The target is RidA, a bacterial enamine deaminase. The site on it is formed mainly by helices, with loops at the edges, and mixes nonpolar side chains with charged and polar ones.

The target's sequence is: MSKDFIKDIVPGDYKTRGSYSPAKKIDMGGYYLIFVSGVQAPKDDNHRVVTDDVEQQTKLVFADIIKILGQADAIIDDVVKAVIYITDMNDFDKISAIRGEYFKNAMPVSTLVEVNGMTRVGAKVEIEVIAIVKK

The starting design, a 90-residue minibinder, is: SRILQALADQFPPEERELVARVALAMAAERSAESDEGYTDEEDVRAVERAASQLLQVYRAQGTLDPQVVAHELRSLTRRQLRKLARAFGQ

Structure prediction before any mutation:
């Protein structure tokens, strides 16, 4: 069975180094369903994130989510679900405030949980989203 | 492009100037070879998409952080960055 109804979304400067895609766009007939892989703050060549500031990391993560969604012809307001992974619950208020600013219109279903760590050195936040766009 | 200018007009003057300044600084560091393989139509669409993405950031934050702007614009070519800067610098 052909998978021509599923499209990989790859930002222009993305370098794939694992067995995953940045996003998938699925043609559901009357609408598109878009899955975005977890996004962490940008890294240098040593897998170290470019900033230790959790607020800055969160803003850069949302900037990347917006860029990836744009490649799928979607916007942040199209997000229906977000899962937010953090490494320190003391950062909850800072991260949640920025989440509220970006999602004020979309109001997605949301999970935020603390985890022991992430793949990029120094990463304090990772966000994955699901978006829906009518054709 | 009328769409690009309409997008730029949705930013206050201070934020428009910030975007123009960051885009020009990035263009100055970028090779002319980055422009290879792009048509004028592709340039316009890339720049309009970037402006729309920055507008989403601005509407969420109420301001623009230069580092976030630079990160959002990182995939644009030298010619595209100059086109963005011209529209935002008006």
């Amino acid at each position: 069975m052909s998978k021509d109804f599923i499209k990989d979304i790859v930002p222009g400067d993305y370098k794939t180094r694992g067995s995953y895609s940045p996003a998938k766009k699925i043609d559901m007939g009357g609408y598109y369903l878009i899955f975005v892989s977890g996004v962490q703050a940008p890294k240098d060549d040593n897998h170290r994130v470019v900033t230790d500031d959790v607020e800055q990391q969160t803003k850069l993560v949302f900037a990347d989510i917006i860029k990836i969604l744009g490649q799928a012809d979607a916007i942040i307001d199209d997000v229906v679900k977000a899962v937010i992974y953090i490494t320190d619950m003391n950062d909850f208020d800072k991260i949640s405030a920025i989440r509220g600013e970006y999602f004020k219109n979309a109001m997605p279903v949301s999970t935020l949980v603390e985890v022991n760590g992430m793949t990029r050195v120094g990463a304090k936040v990772e966000i994955e989203v699901i978006a829906i766009v009518k054709k | 492009s009328r769409i690009l200018q309409a997008l730029a007009d949705q930013f206050p003057p201070e934020e428009r100037e910030l975007v123009a300044r960051v885009a020009l600084a990035m263009a100055a560091e970028r090779s002319a070879e980055s422009d290879e393989g792009y048509t004028d139509e592709e340039d316009v669409r890339a720049v309009e998409r970037a402006a729309s993405q920055l507008l989403q950031v601005y509407r969420a934050q109420g301001t623009l952080d230069p580092q976030v702007v630079a990160h959002e614009l990182r995939s644009l070519t030298r010619r595209q960055l100059r086109k963005l800067a011209r529209a935002f610098g008006q």

The binder presents its third and fourth helices to the site. Helix 3 lies against target I66, I75 and Y102, while helix 4 meets target L60, D64 and K67. Every mutation is made in the binder, and each mutant is compared with the working design, the best one so far. However plausible they look, the structures and binding effects here are all computed, not measured.

## Mutant 1: V47->A

How would binding shift if the binder took on V47->A? It would probably strengthen. Neither valine nor alanine at this helix 3 position keeps a steady contact with the target, so the interface does not explain the gain. Alanine favors helices more than valine does and may steady the fold. The mutation enters the working design.

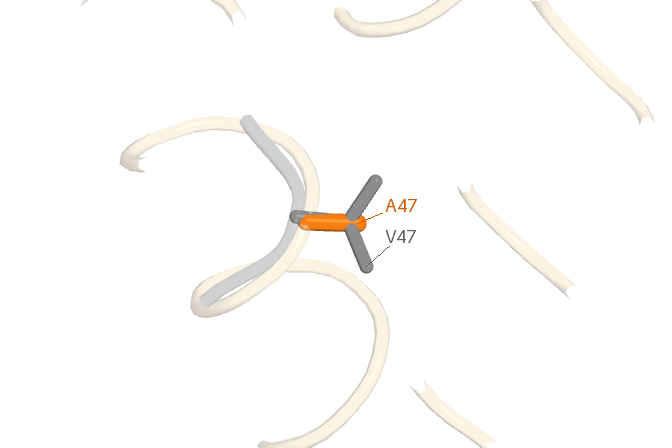
V47->A is shown with the old side chain gray and the new one orange; target residues, blue in close-ups, are too distant to appear here. In every panel, a dashed line is a polar contact in that particular model; the description keeps to bonds found in a majority of the models.

## Mutant 2: Q61->G and S75->D

Does the mutant with Q61->G and S75->D enhance binding? No, it is predicted to reduce it. Binder Q61 rests against target K59 and Y102 and hydrogen-bonds to E101, whereas glycine hardly reaches that patch. Binder S75 hydrogen-bonds to target K67, but aspartate finds no lasting partner. Binder Q53 and Q56 also lose their packing on target I66. Either mutation could be responsible, and neither is kept.

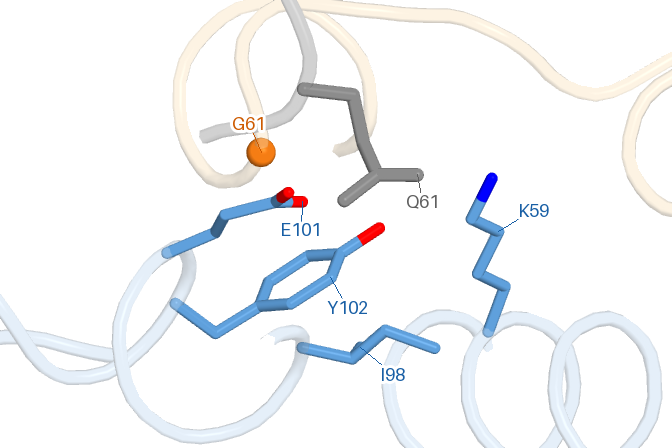
Q61->G is shown beside target K59, I98, E101 and Y102.

## Mutant 3: Q53->G and R74->S

In which direction do Q53->G and R74->S push binding? Upward, by prediction. Glycine gives up most of binder Q53's contact with target I66 and K67. Binder R74 forms a salt bridge with target D64 but holds its positive charge near target K67, while serine hydrogen-bonds to both K67 and D13. Relief of that repulsion may help, though this pair cannot separate the two effects. Both mutations are carried forward.

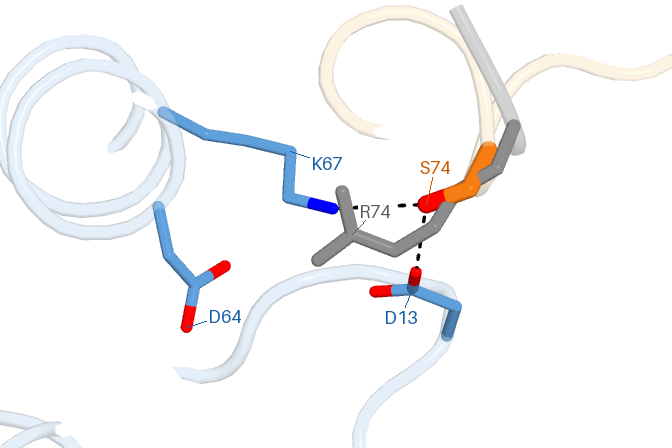
R74->S is shown with target D13, D64 and K67.

## Mutant 4: Q56->F

What would happen to binding with Q56->F? It would likely weaken greatly. Binder Q56 lies against target I66 and I75 and hydrogen-bonds to the backbone of I76. With phenylalanine, no reliable bound arrangement emerges. The ring cannot make that bond and may be too bulky for the space, so glutamine stays.

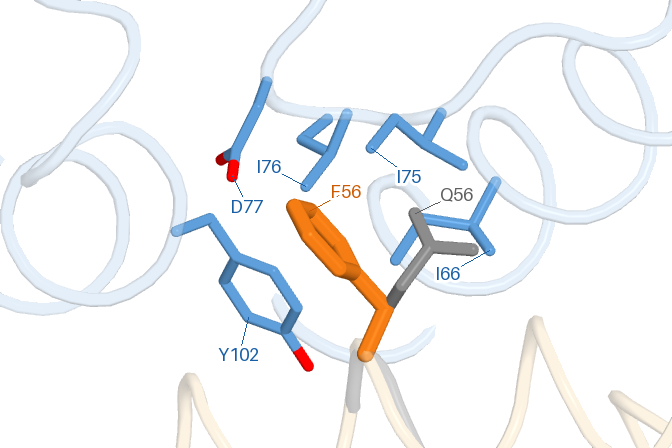
Q56->F is overlaid on the earlier pose, near target I66, I75 and I76.

## Mutant 5: D65->N

Does D65->N improve binding? No, predicted binding falls sharply. Binder D65, in the loop between helices 3 and 4, hydrogen-bonds to target Q56, which asparagine only grazes. Since the two side chains are nearly the same size, the charged carboxylate is probably what matters, perhaps as the stronger hydrogen-bond acceptor. Aspartate is retained.

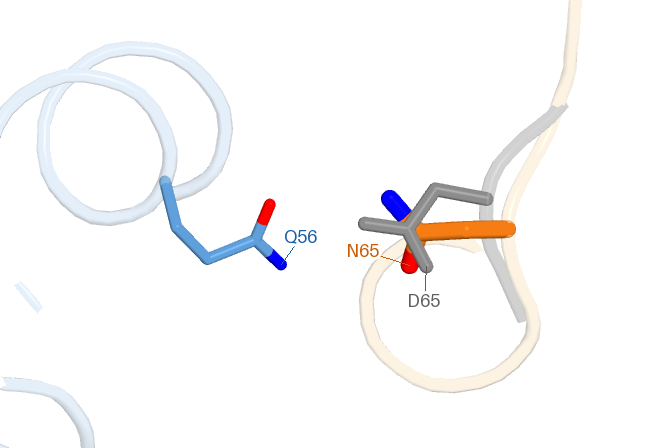
D65->N is shown next to target Q56.

## Mutant 6: V57->E and A60->Y

Which way do V57->E and A60->Y move binding? Steeply downward, in the prediction. On helix 3, binder V57 sits at the fringe of target A63, I66 and Y102, and binder A60 fits against target E101 and Y102. The mutant cannot be placed on the target with confidence. A charge beside a nonpolar patch could be the cause, as could a large ring in a methyl group's place. Both mutations are dropped.

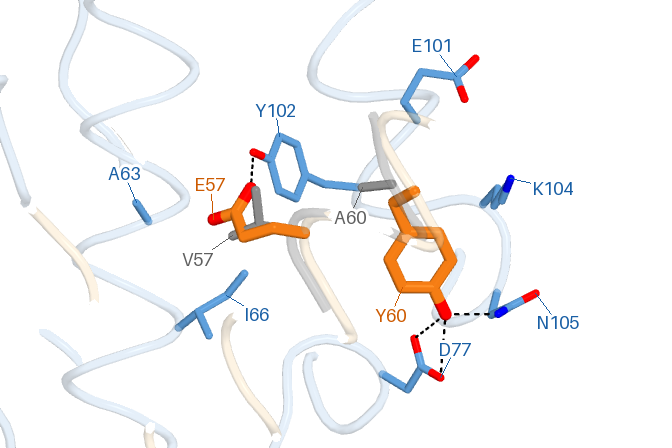
V57->E and A60->Y are shown with target residues including A63, I66, E101 and Y102.

## Mutant 7: P12->S

How would binding respond to P12->S? It would probably not shift. This binder loop position has no steady contact with the target as either residue, and proline's rigidity seems to matter little here. The working design keeps proline.

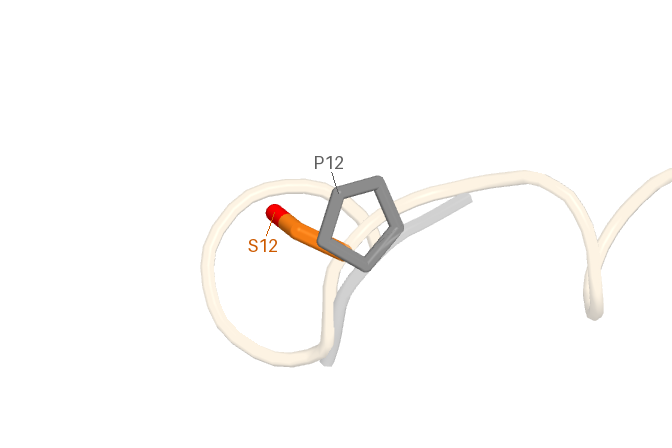
P12->S is shown with no target residue near enough to draw.

## Mutant 8: V57->W

Does V57->W enhance binding? No, it is expected to reduce it severely. Binder V57 only brushes target A63, I66 and Y102, yet tryptophan leaves the complex without a dependable pose. Light contact need not mean spare room, and the large ring probably holds helix 3 off the surface. Valine stays.

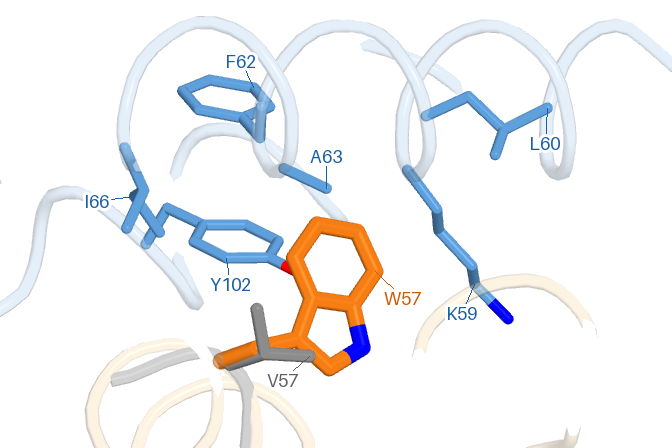
V57->W is overlaid on the earlier pose, near target F62, A63, I66 and Y102.

## Mutant 9: H71->Y

In which direction does H71->Y push binding? Nowhere much; the prediction stays put. On helix 4, both rings lie against target P42 and L60, and a backbone hydrogen bond to target K67 persists. Tyrosine loses histidine's packing and hydrogen bond with target D64, which suggests that this bond is dispensable. The mutation is not adopted.

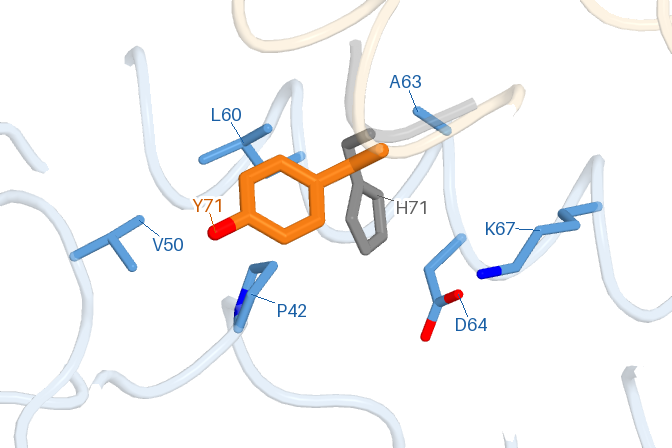
H71->Y is shown among target P42, V50, L60, A63, D64 and K67.

## Mutant 10: H71->V

How would binding change if the binder took on H71->V? It would probably strengthen. Histidine spreads across target P42, L60 and D64, whereas valine settles on A63 and D64. Binder E72 also gains contact with target I66, and binder S75 a hydrogen bond to target Q71. A compact side chain may let helix 4 seat more closely than either ring allows. Valine joins the working design.

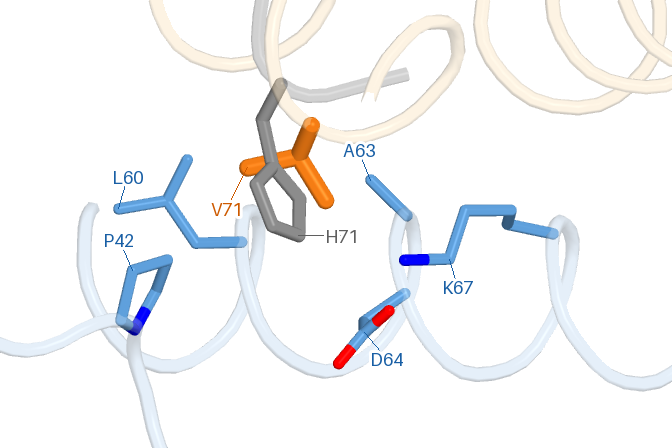
H71->V is shown among target P42, L60, A63, D64 and K67.

## Mutant 11: R49->H and V68->S

Do R49->H and V68->S together improve binding? No, computed binding is far weaker. Binder R49, on helix 3, leans on target G70 and forms a salt bridge with D73. Binder V68, on helix 4, skims target Q56, K59, L60 and A63. The mutant has no trustworthy pose. The shorter, mostly neutral histidine may lose the salt bridge, and serine removes nonpolar surface, but the blame cannot be divided. Neither is kept.

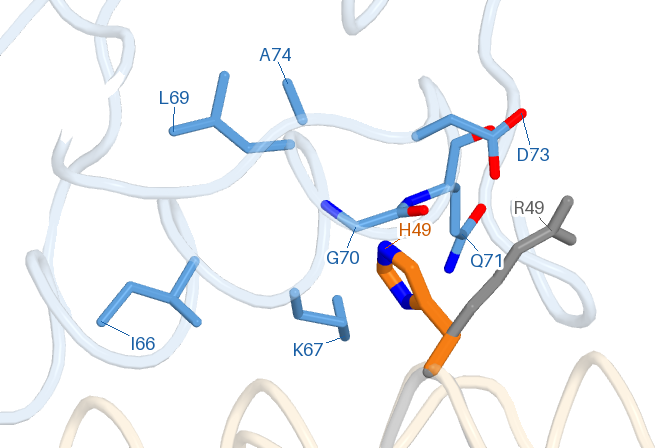
R49->H is overlaid on the earlier pose, near target G70, Q71 and D73.

## Mutant 12: R59->W

Where does R59->W send binding? Far downward, by prediction. Binder R59, on helix 3, makes a backbone hydrogen bond to target K104, and the tryptophan mutant finds no convincing placement. Tryptophan has the same backbone atoms to offer, so the contacts do not explain the loss. Arginine remains.

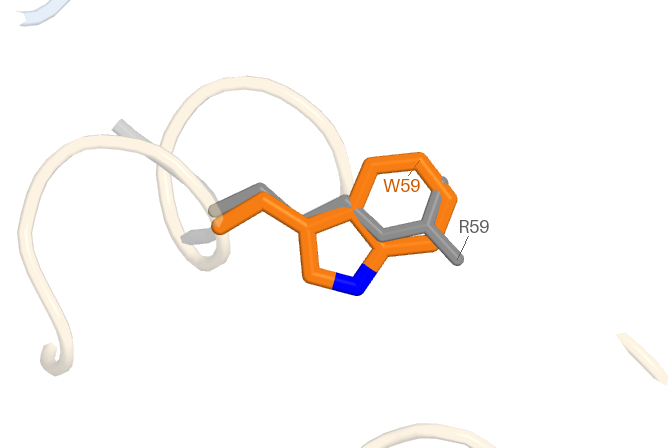
R59->W is overlaid on the earlier pose, with no target residue close enough to draw.

## Mutant 13: V68->M

What would V68->M do to binding? It would likely weaken it a great deal. Binder V68 lightly touches the target helix bearing K59, L60 and A63, and with methionine the binder's position becomes uncertain. Both residues are nonpolar, so shape is the likelier problem: the longer chain may not fit between the helices. Valine is retained.

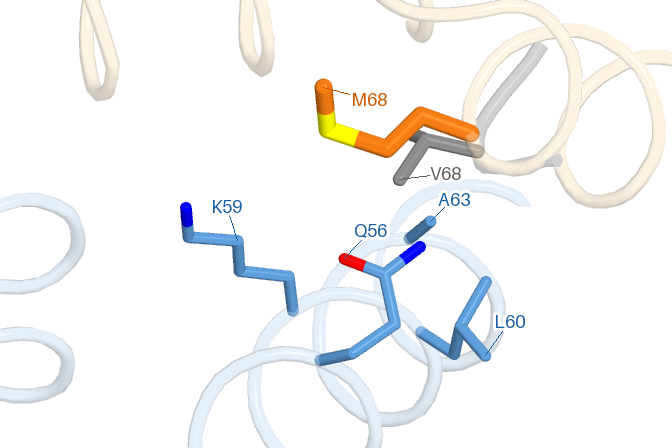
V68->M is overlaid on the earlier pose, beside target Q56, K59, L60 and A63.

## Mutant 14: V71->A

Does V71->A enhance binding? No, it is predicted to reduce it sharply. Valine's snug contact with target A63 and D64 fades to a glancing one, and binder S75 loses its hydrogen bond to target Q71. Smaller is therefore not simply better. Alanine apparently underfills a space that valine fits better than histidine or tyrosine does, and valine stays.

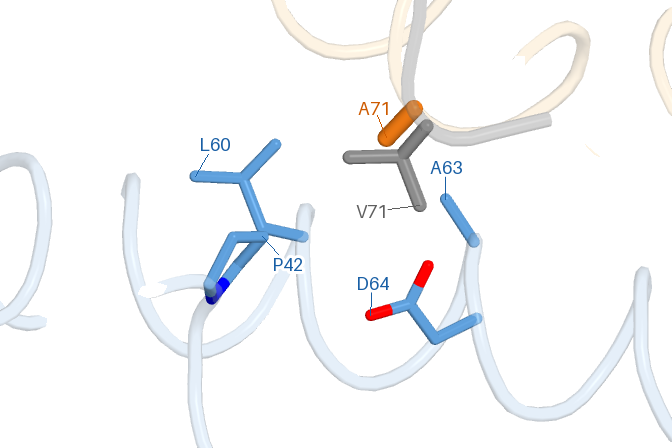
V71->A is shown with target P42, L60, A63 and D64.

## Mutant 15: S74->R

In which direction does S74->R push binding? Strongly downward, as modelled. Binder S74 hydrogen-bonds to target K67, and restoring the starting arginine leaves no reliable pose. Its bulk and positive charge beside that lysine are plausible causes. Because position 74 changes alone here, serine earns credit of its own, at least in the present working design, which keeps it.

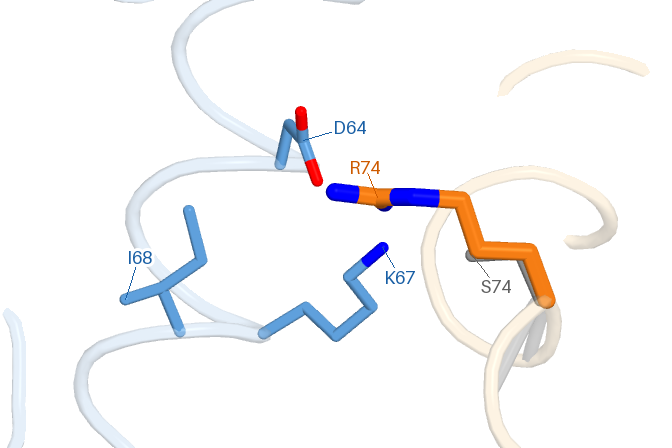
S74->R is overlaid on the earlier pose, beside target D64, K67 and I68.

## Mutant 16: R59->V

How would binding shift with R59->V? It would likely weaken drastically. Binder R59 again shows only its backbone bond to target K104, and the mutant cannot be placed with any certainty. With both a large and a small nonpolar replacement faring badly, arginine may support the binder's local structure or charge balance, though the contacts cannot tell us. The mutation is dropped.

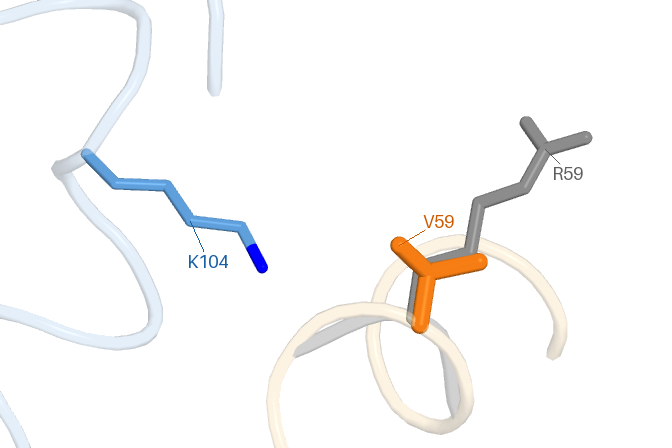
R59->V is overlaid on the earlier pose, next to target K104.

## Mutant 17: E72->M

Does E72->M enhance binding? Yes, it is predicted to. Binder E72, on helix 4, lies against target I66 and K67 and hydrogen-bonds to the latter's backbone. Methionine gives up the bond, keeps both packing contacts and adds target A63. A flexible nonpolar chain probably suits this largely hydrophobic patch better than a carboxylate. The mutation is carried forward.

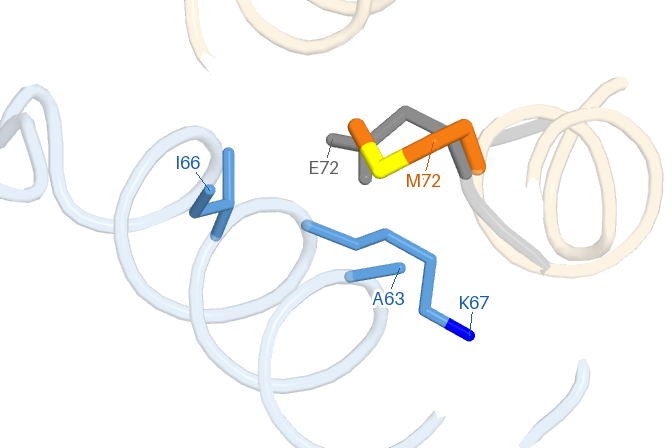
E72->M is shown with target A63, I66 and K67.

## Mutant 18: S74->P

Which way does S74->P move binding? Downward, in the prediction. Binder S74 hydrogen-bonds to target D13 and K67, which proline scarcely reaches, and binder S75 loses its bond to target Q71. Binder V71 gains a backbone bond to target K67, but this apparently cannot offset the missing hydroxyl or any strain proline puts on helix 4. Serine stays.

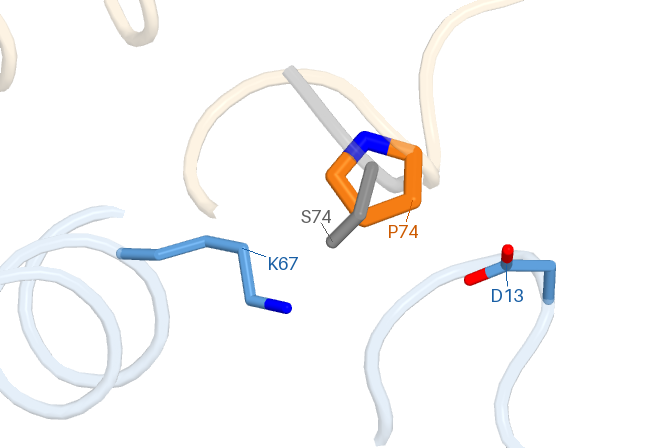
S74->P is shown with target D13 and K67.

## The resulting design

The best design overall is mutant 17, which carries V47->A, Q53->G, H71->V, E72->M and R74->S. It is predicted to bind far better than the start, with a confidently modelled interface.

Its sequence is: SRILQALADQFPPEERELVARVALAMAAERSAESDEGYTDEEDVRAAERAASGLLQVYRAQGTLDPQVVAVMLSSLTRRQLRKLARAFGQ

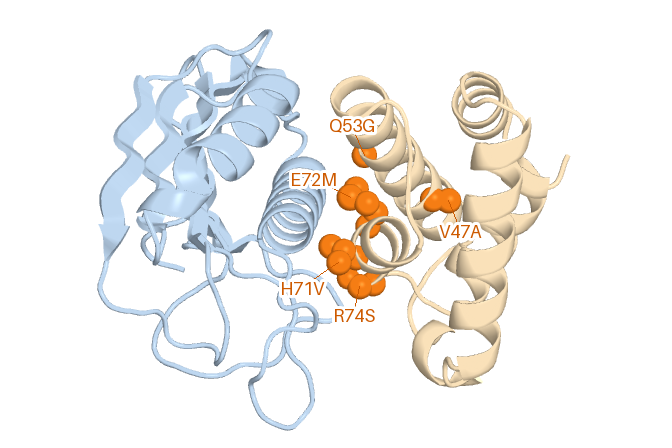
The final complex is shown with the target pale blue, the binder pale orange and the side chains that differ from the start as orange spheres.

## What this target wants

The predictions favor well-fitted nonpolar side chains against the target helix bearing A63 and I66. That means methionine at binder position 72 and valine at 71, where rings do less well and alanine does poorly. They also favor valine at binder positions 57 and 68, where contact is light but the larger side chains tried are costly.

Around this center, they favor specific polar partners: binder Q56 for the backbone of target I76, binder D65 for target Q56, and a small hydroxyl at binder 74 for target D13 and K67. Binder R59, by target K104, and the noncontacting A47 are preferred for less clear reasons. Binder A60 and Q61 cover target Y102, and binder S75 bonds to target Q71, but these positions, like 49 and 53, are varied only in pairs, so their individual needs remain uncertain.

In the binder, the predictions argue against an aromatic ring at 56, a neutral amide at 65, tryptophan or valine at 59, and arginine or proline at 74, beside the target's K67.